Biochemist: An arginine juts from a helix of our target, an anti-sigma factor antagonist from Pseudonocardiaceae, and meets both chains of an antibody Fv.

The target is: MSELDAAAVVTVGSDVVRGVPVLRVAGEIDTNVADEVRRALLPWLDGLRGPGVLDLTGVRFMASTGLSLLIEAARRRPAKLVLATAQRGVLRPLQLTGMSALLPTHPTVDLAVDAQLGAALAGMPSTA

The starting Fv is: VH: EVQLVQSGAEVKKPGESLKISCKGSGYTFTSYEIGWVRQMPGKGLEWMGDIFPLFSYIYYSEKFKVQVTISADKSISTAYLQWSSLKASDTAMYYCARIDPRYSDGIAYWGQGTLVTVSS VL: DIVMTQTPLSLSVTPGQPASISCRSSQSVLGPNGDTDLHWYLQKPGQSPQLLIYEVSNRFEGVPDRFSGSGSGTDFTLKISRVEAEDVGVYYCMQSHQPPLTFGQGTKVEIK

Structural biologist: That is target Arg88. Numbering is sequential along each chain, and residues without a VH or VL label belong to the target. Every structure and effect on binding here is a computational judgement of a modelled interface, not a measurement. Each trial mutates the parent, the best design so far.

Biochemist: Is VH F55L with VH S104Y likely to hurt the interaction?

Structural biologist: Yes, the predicted damage is severe. VH Phe55 rests against Leu67, Pro93, Leu96 and Thr97, while the VH Ser104 backbone hydrogen-bonds to Arg88. Leucine may underfill that patch, or tyrosine crowd CDR-H3, but the variant has no reliable pose.

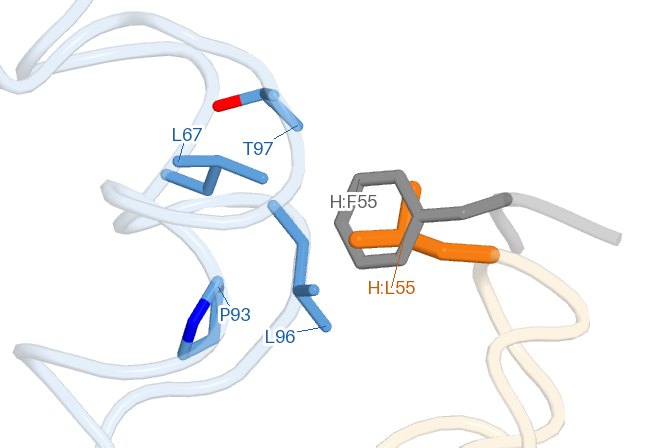
VH F55L with target Leu67, Pro93, Leu96 and Thr97, showing the old side chain gray, the new orange and target residues blue. Only one of the repeated predictions is pictured each time, with dashes for its possible hydrogen bonds; the text follows the consensus of the predictions, so the two can differ.

Biochemist: Would you expect VH R102L to destabilise the complex?

Structural biologist: Yes, greatly, by prediction. VH Arg102 in CDR-H3 salt-bridges Glu28 and lies against Phe61. With leucine, the Fv cannot be placed confidently, suggesting that hydrophobicity cannot replace arginine's charge and reach.

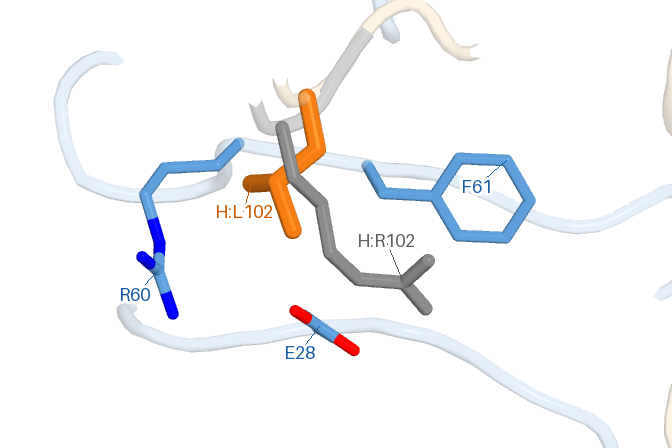
VH R102L with target Glu28, Arg60 and Phe61.

Biochemist: Would VH S31L with VH S104Y hurt the binder's grip?

Structural biologist: Yes, modelled binding is far weaker and the pose uncertain. VH Ser31 touches Phe61 and hydrogen-bonds to the Ser64 backbone. Leucine's side chain cannot make that bond, though the tyrosine could also be responsible.

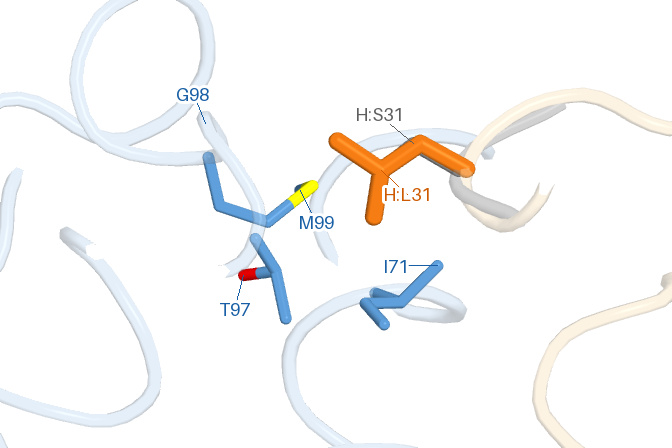
VH S31L with target Ile71, Thr97 and Met99, the parent overlaid on the variant's pose.

Biochemist: Rate VH F55Y with VH P101D.

Structural biologist: Predicted to be very harmful, with no dependable pose. VH Pro101 sits against Phe61 and Gly89. Both mutations bring polar groups to largely nonpolar contacts, a plausible cost.

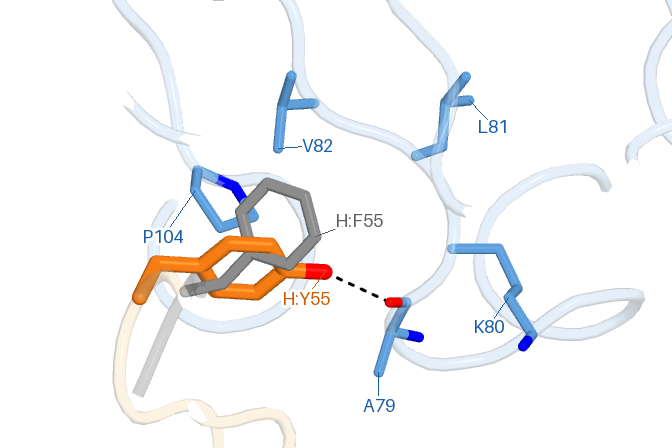
VH F55Y with target Lys80, Leu81 and Val82, the parent overlaid on the variant's pose.

Biochemist: Weaker or stronger with VH Y32L and VH F55M?

Structural biologist: Far weaker, as computed. The rings against Phe61 and the Leu96 patch, respectively, both go. Flat aromatic surfaces may matter, but the docking is too uncertain to say.

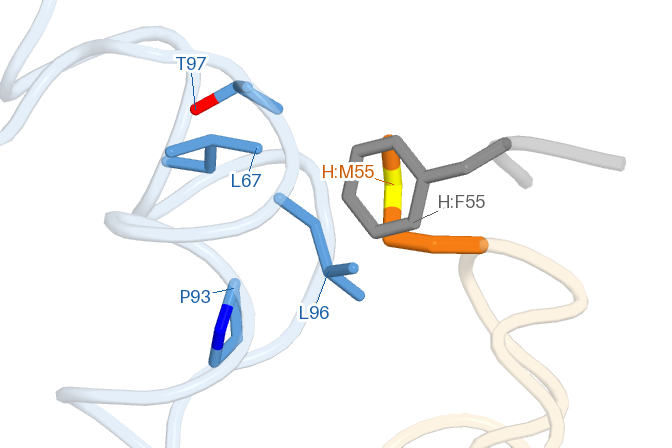
VH F55M with target Leu67, Pro93, Leu96 and Thr97.

Biochemist: Is VL N33L likely to hurt?

Structural biologist: Yes, badly, the prediction says. VL Asn33 in CDR-L1 touches Ala86 and hydrogen-bonds to Gln87. Leucine yields no trustworthy pose, perhaps because it lacks the amide for that bond.

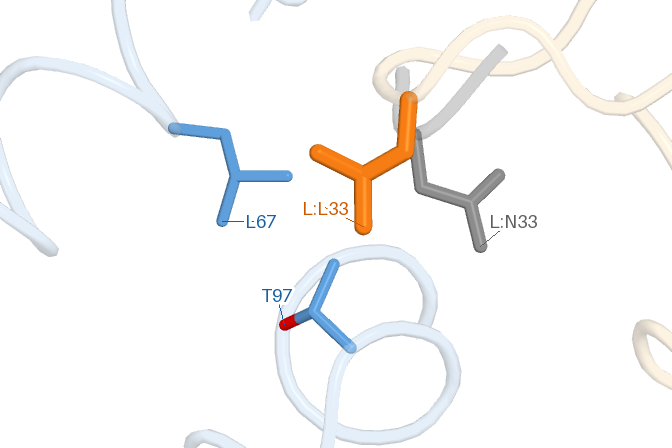
VL N33L with target Leu67 and Thr97, the parent overlaid on the variant's pose.

Biochemist: Would VH P101R with VH D105S destabilise the complex?

Structural biologist: Yes, a large loss is expected, and the placement is unreliable. VH Asp105 salt-bridges Arg88. Removing its charge while replacing a rigid proline with arginine probably suits this basic surface poorly.

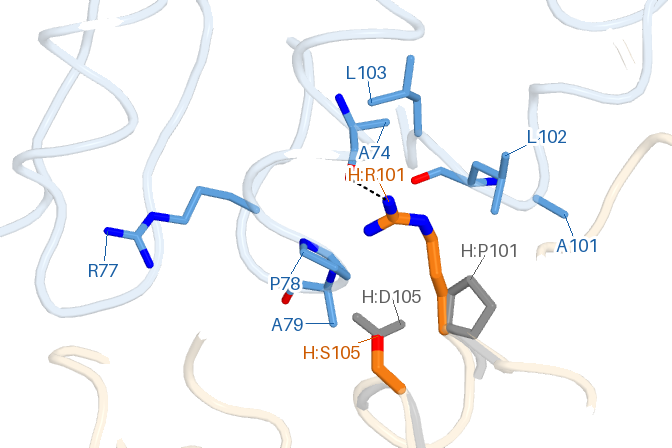
VH P101R and VH D105S with target Arg77, Pro78 and Leu102, the parent overlaid on the variant's pose.

Biochemist: Would VH E33W with VH D105Y loosen the grip?

Structural biologist: Yes, predicted binding falls sharply, without a convincing pose. Those acids pair with Arg92 and Arg88, respectively, and bulky neutral rings can supply neither salt bridge.

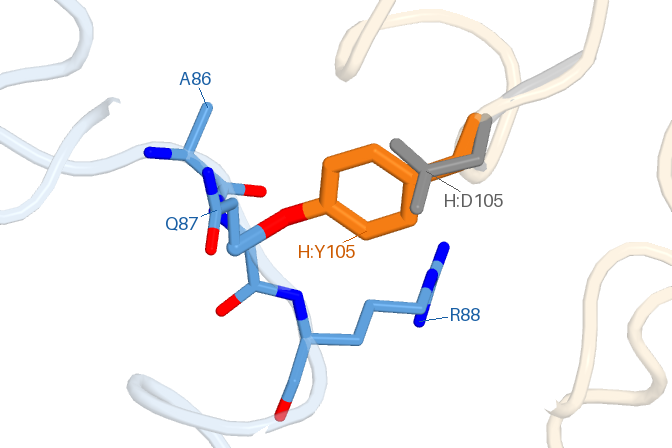
VH D105Y with target Ala86, Gln87 and Arg88, the parent overlaid on the variant's pose.

Biochemist: Rate VH S31D, still on the starting design.

Structural biologist: Predicted to be highly beneficial, so it becomes the parent. VH Asp31 touches Ala63 instead of Phe61, keeps the hydrogen bond to the Ser64 backbone and adds one to its side chain. A carboxylate can accept both, which probably explains the gain.

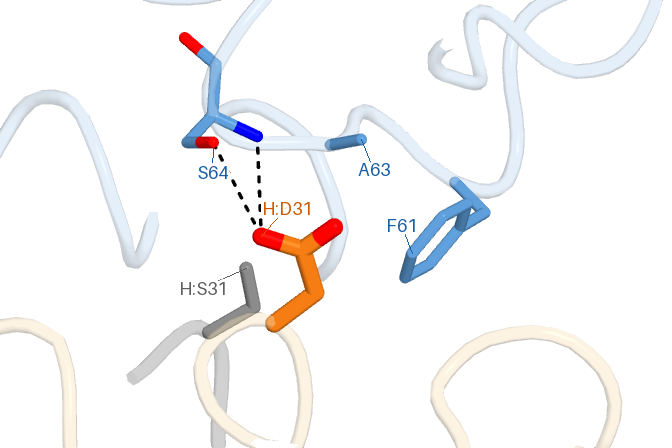
VH S31D with target Phe61, Ala63 and Ser64.

Biochemist: Weaker or stronger with VH S104K?

Structural biologist: Much weaker in the prediction. Serine's hydrogen bonds to Arg60 and Arg88 give way to one from lysine to Gln87. VH Arg102 and VL Asp35 lose their bonds to Arg60, and VL Asn33 its bond to Gln87. A long cation seems to disrupt this network.

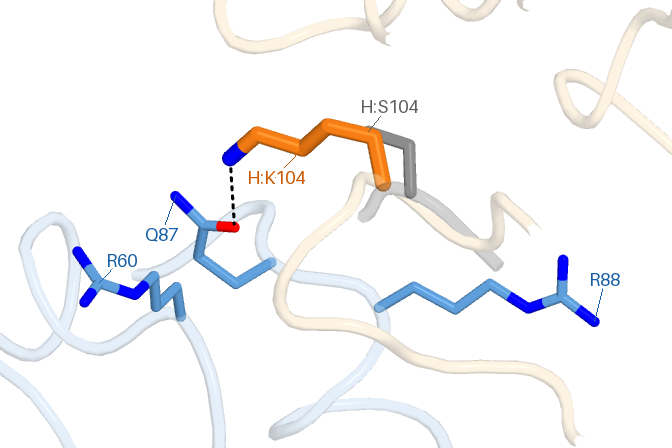
VH S104K with target Arg60, Gln87 and Arg88.

Biochemist: Is VH Y103I with VL D35Y likely to hurt?

Structural biologist: No, it is predicted to help, and both carry forward. VH Ile103 settles against Leu4, whereas tyrosine has no steady contact. VL Tyr35 trades a salt bridge with Arg60 for packing against it. VH Val2 and VH Arg98 also engage Asp5, and VH Arg102 bonds to the Leu4 backbone. Recruiting the target's N-terminal helix may be the benefit, though neither mutation is isolated.

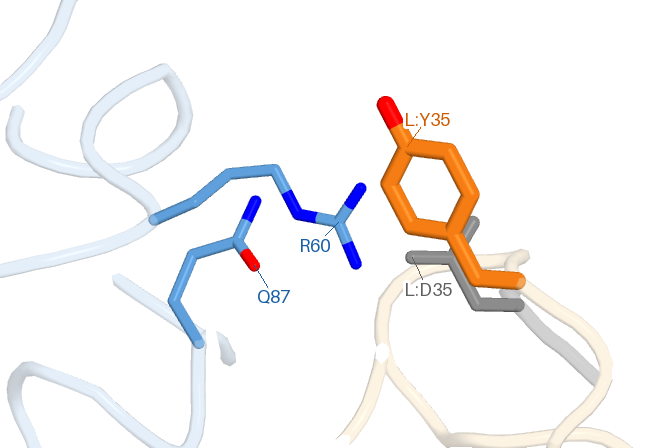
VL D35Y with target Arg60 and Gln87.

Biochemist: Would you expect VH D100V to destabilise the complex?

Structural biologist: Yes, the computed loss is large. Either side chain only grazes Leu4, but VH Pro101 leaves Gly89, and VH Arg102 loses its Asp5 salt bridge and Phe61 packing. The aspartate may hold CDR-H3 in shape.

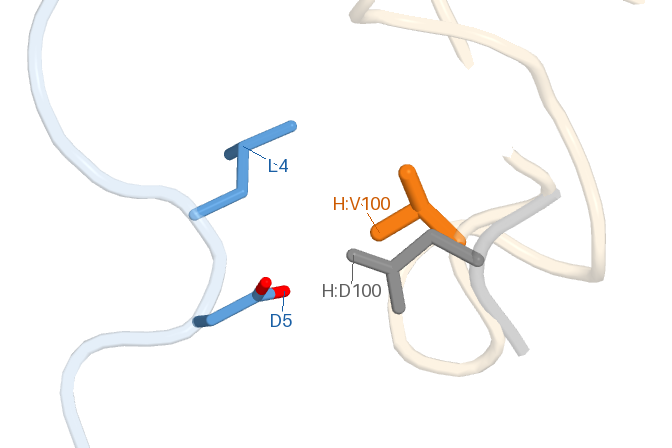
VH D100V with target Leu4 and Asp5.

Biochemist: Would VH Y57F with VH R102E hurt the grip?

Structural biologist: Yes, modelled binding weakens. VH Phe57 retains tyrosine's contacts with Arg92 and Leu96. VH Glu102, however, forfeits salt bridges to Asp5 and Glu28 and puts negative charge beside the latter, while other N-terminal contacts disappear. Charge reversal looks the likelier cause.

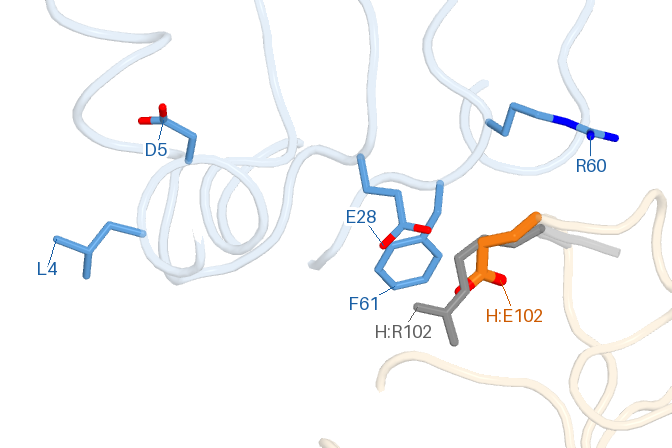
VH R102E with target Leu4, Asp5, Glu28, Arg60 and Phe61.

Biochemist: Rate VH A108V with VL S96D.

Structural biologist: Harmful, by prediction. VH Val108 brushes Ser2 as well as Leu4, hardly more than alanine does. VL Ser96 bonds to Arg88 through its backbone, whereas the aspartate here makes no lasting contact.

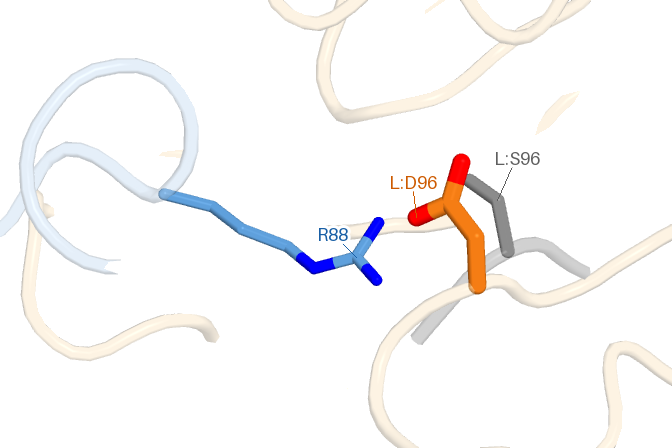
VL S96D with target Arg88.

Biochemist: Weaker or stronger with VL S96D alone?

Structural biologist: Weaker, as modelled. Here it keeps the backbone bond and adds a salt bridge to Arg88, while VL Asn33 loses packing against Gln87. These contacts don't readily explain the decline.

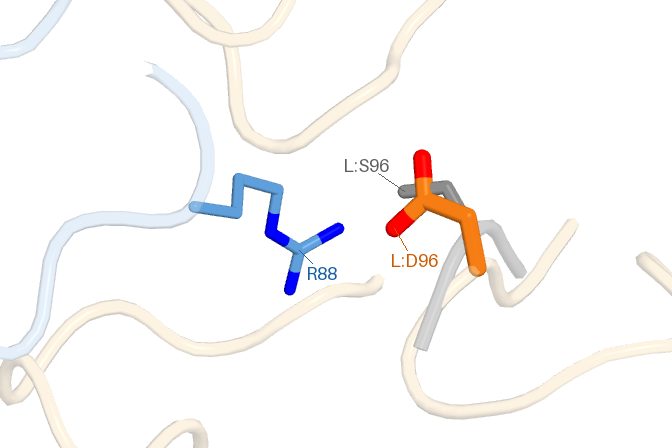
VL S96D with target Arg88.

Biochemist: Is VH Y32W with VL L101Y likely to hurt?

Structural biologist: No, predicted binding improves, making this the parent. VH Trp32 keeps the Phe61 contact with a broader ring, and VL Tyr101 just reaches Arg88, where leucine has no steady contact. Better filling might outweigh the losses: VH Val2 against Asp5, VH Pro101 against Phe61, and the VH Ser104 backbone bond to Arg88. Credit belongs to the pair.

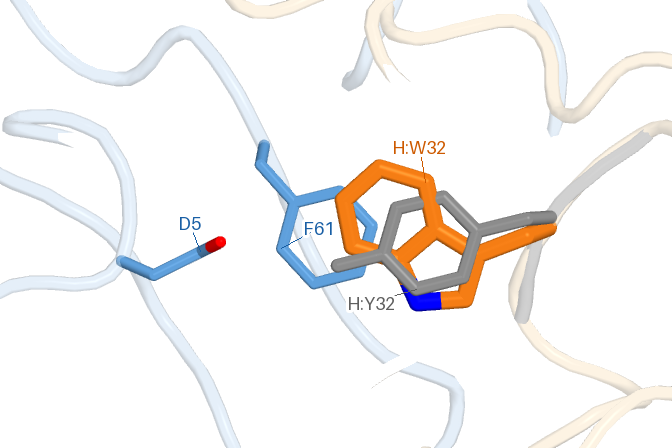
VH Y32W with target Asp5 and Phe61.

Biochemist: Would VL E55Q with VL S96D destabilise the complex?

Structural biologist: Yes, strongly, according to the prediction. VL Asp96 again pairs with Arg88, but neutral VL Gln55 drops the salt bridge to Arg60. VH Arg102 loses its bond to Arg60, and their positive charges sit close together. Arg60 may need that acid nearby.

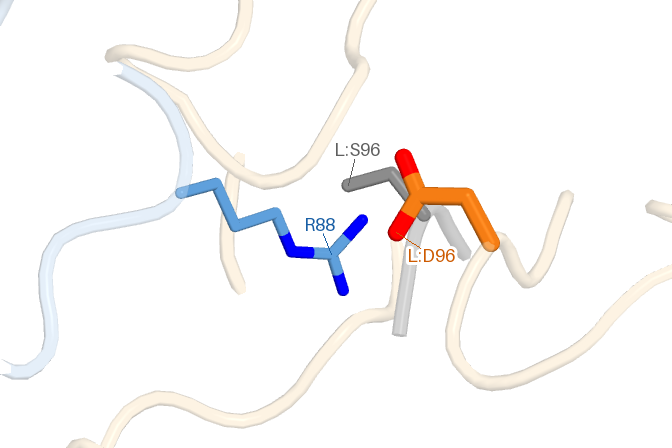
VL S96D with target Arg88.

Biochemist: Which design ranks best overall?

Structural biologist: The one carrying VH S31D, Y32W and Y103I with VL D35Y and L101Y. It has a confidently modelled interface and far better predicted binding than the start.

Its sequence is: VH: EVQLVQSGAEVKKPGESLKISCKGSGYTFTDWEIGWVRQMPGKGLEWMGDIFPLFSYIYYSEKFKVQVTISADKSISTAYLQWSSLKASDTAMYYCARIDPRISDGIAYWGQGTLVTVSS VL: DIVMTQTPLSLSVTPGQPASISCRSSQSVLGPNGYTDLHWYLQKPGQSPQLLIYEVSNRFEGVPDRFSGSGSGTDFTLKISRVEAEDVGVYYCMQSHQPPYTFGQGTKVEIK

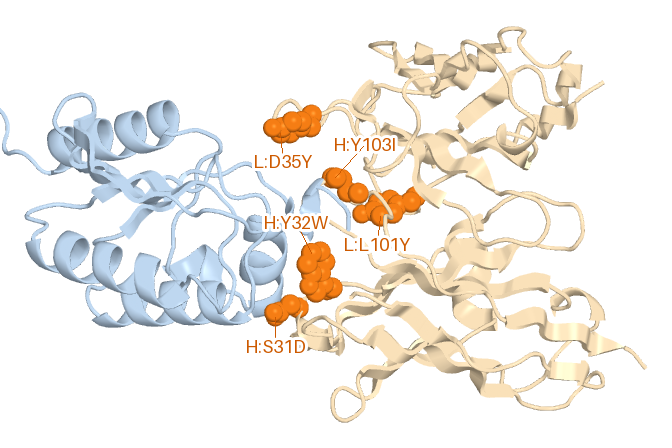
The final complex, with the target pale blue, the binder pale orange and side chains differing from the start as orange spheres.

Biochemist: So what does this target want from a binder?

Structural biologist: The predictions favor acids facing its arginines: VH Glu33 at Arg92, VH Asp105 and VL Asp37 at Arg88, and VL Glu55 at Arg60. They also favor VH Arg102 reaching Asp5 and Glu28, with hydrogen bonds from VH Asp31 to Ser64 and VL Asn33 to Gln87.

For packing, judging from paired mutations, they prefer VH Phe55 on the Leu96 patch, VH Trp32 on Phe61, VL Tyr35 on Arg60 and VH Ile103 on Leu4. They argue against enlarging VH Ser104, giving up VH Asp100 or VH Pro101, and replacing VL Ser96 with aspartate, even when that adds a salt bridge.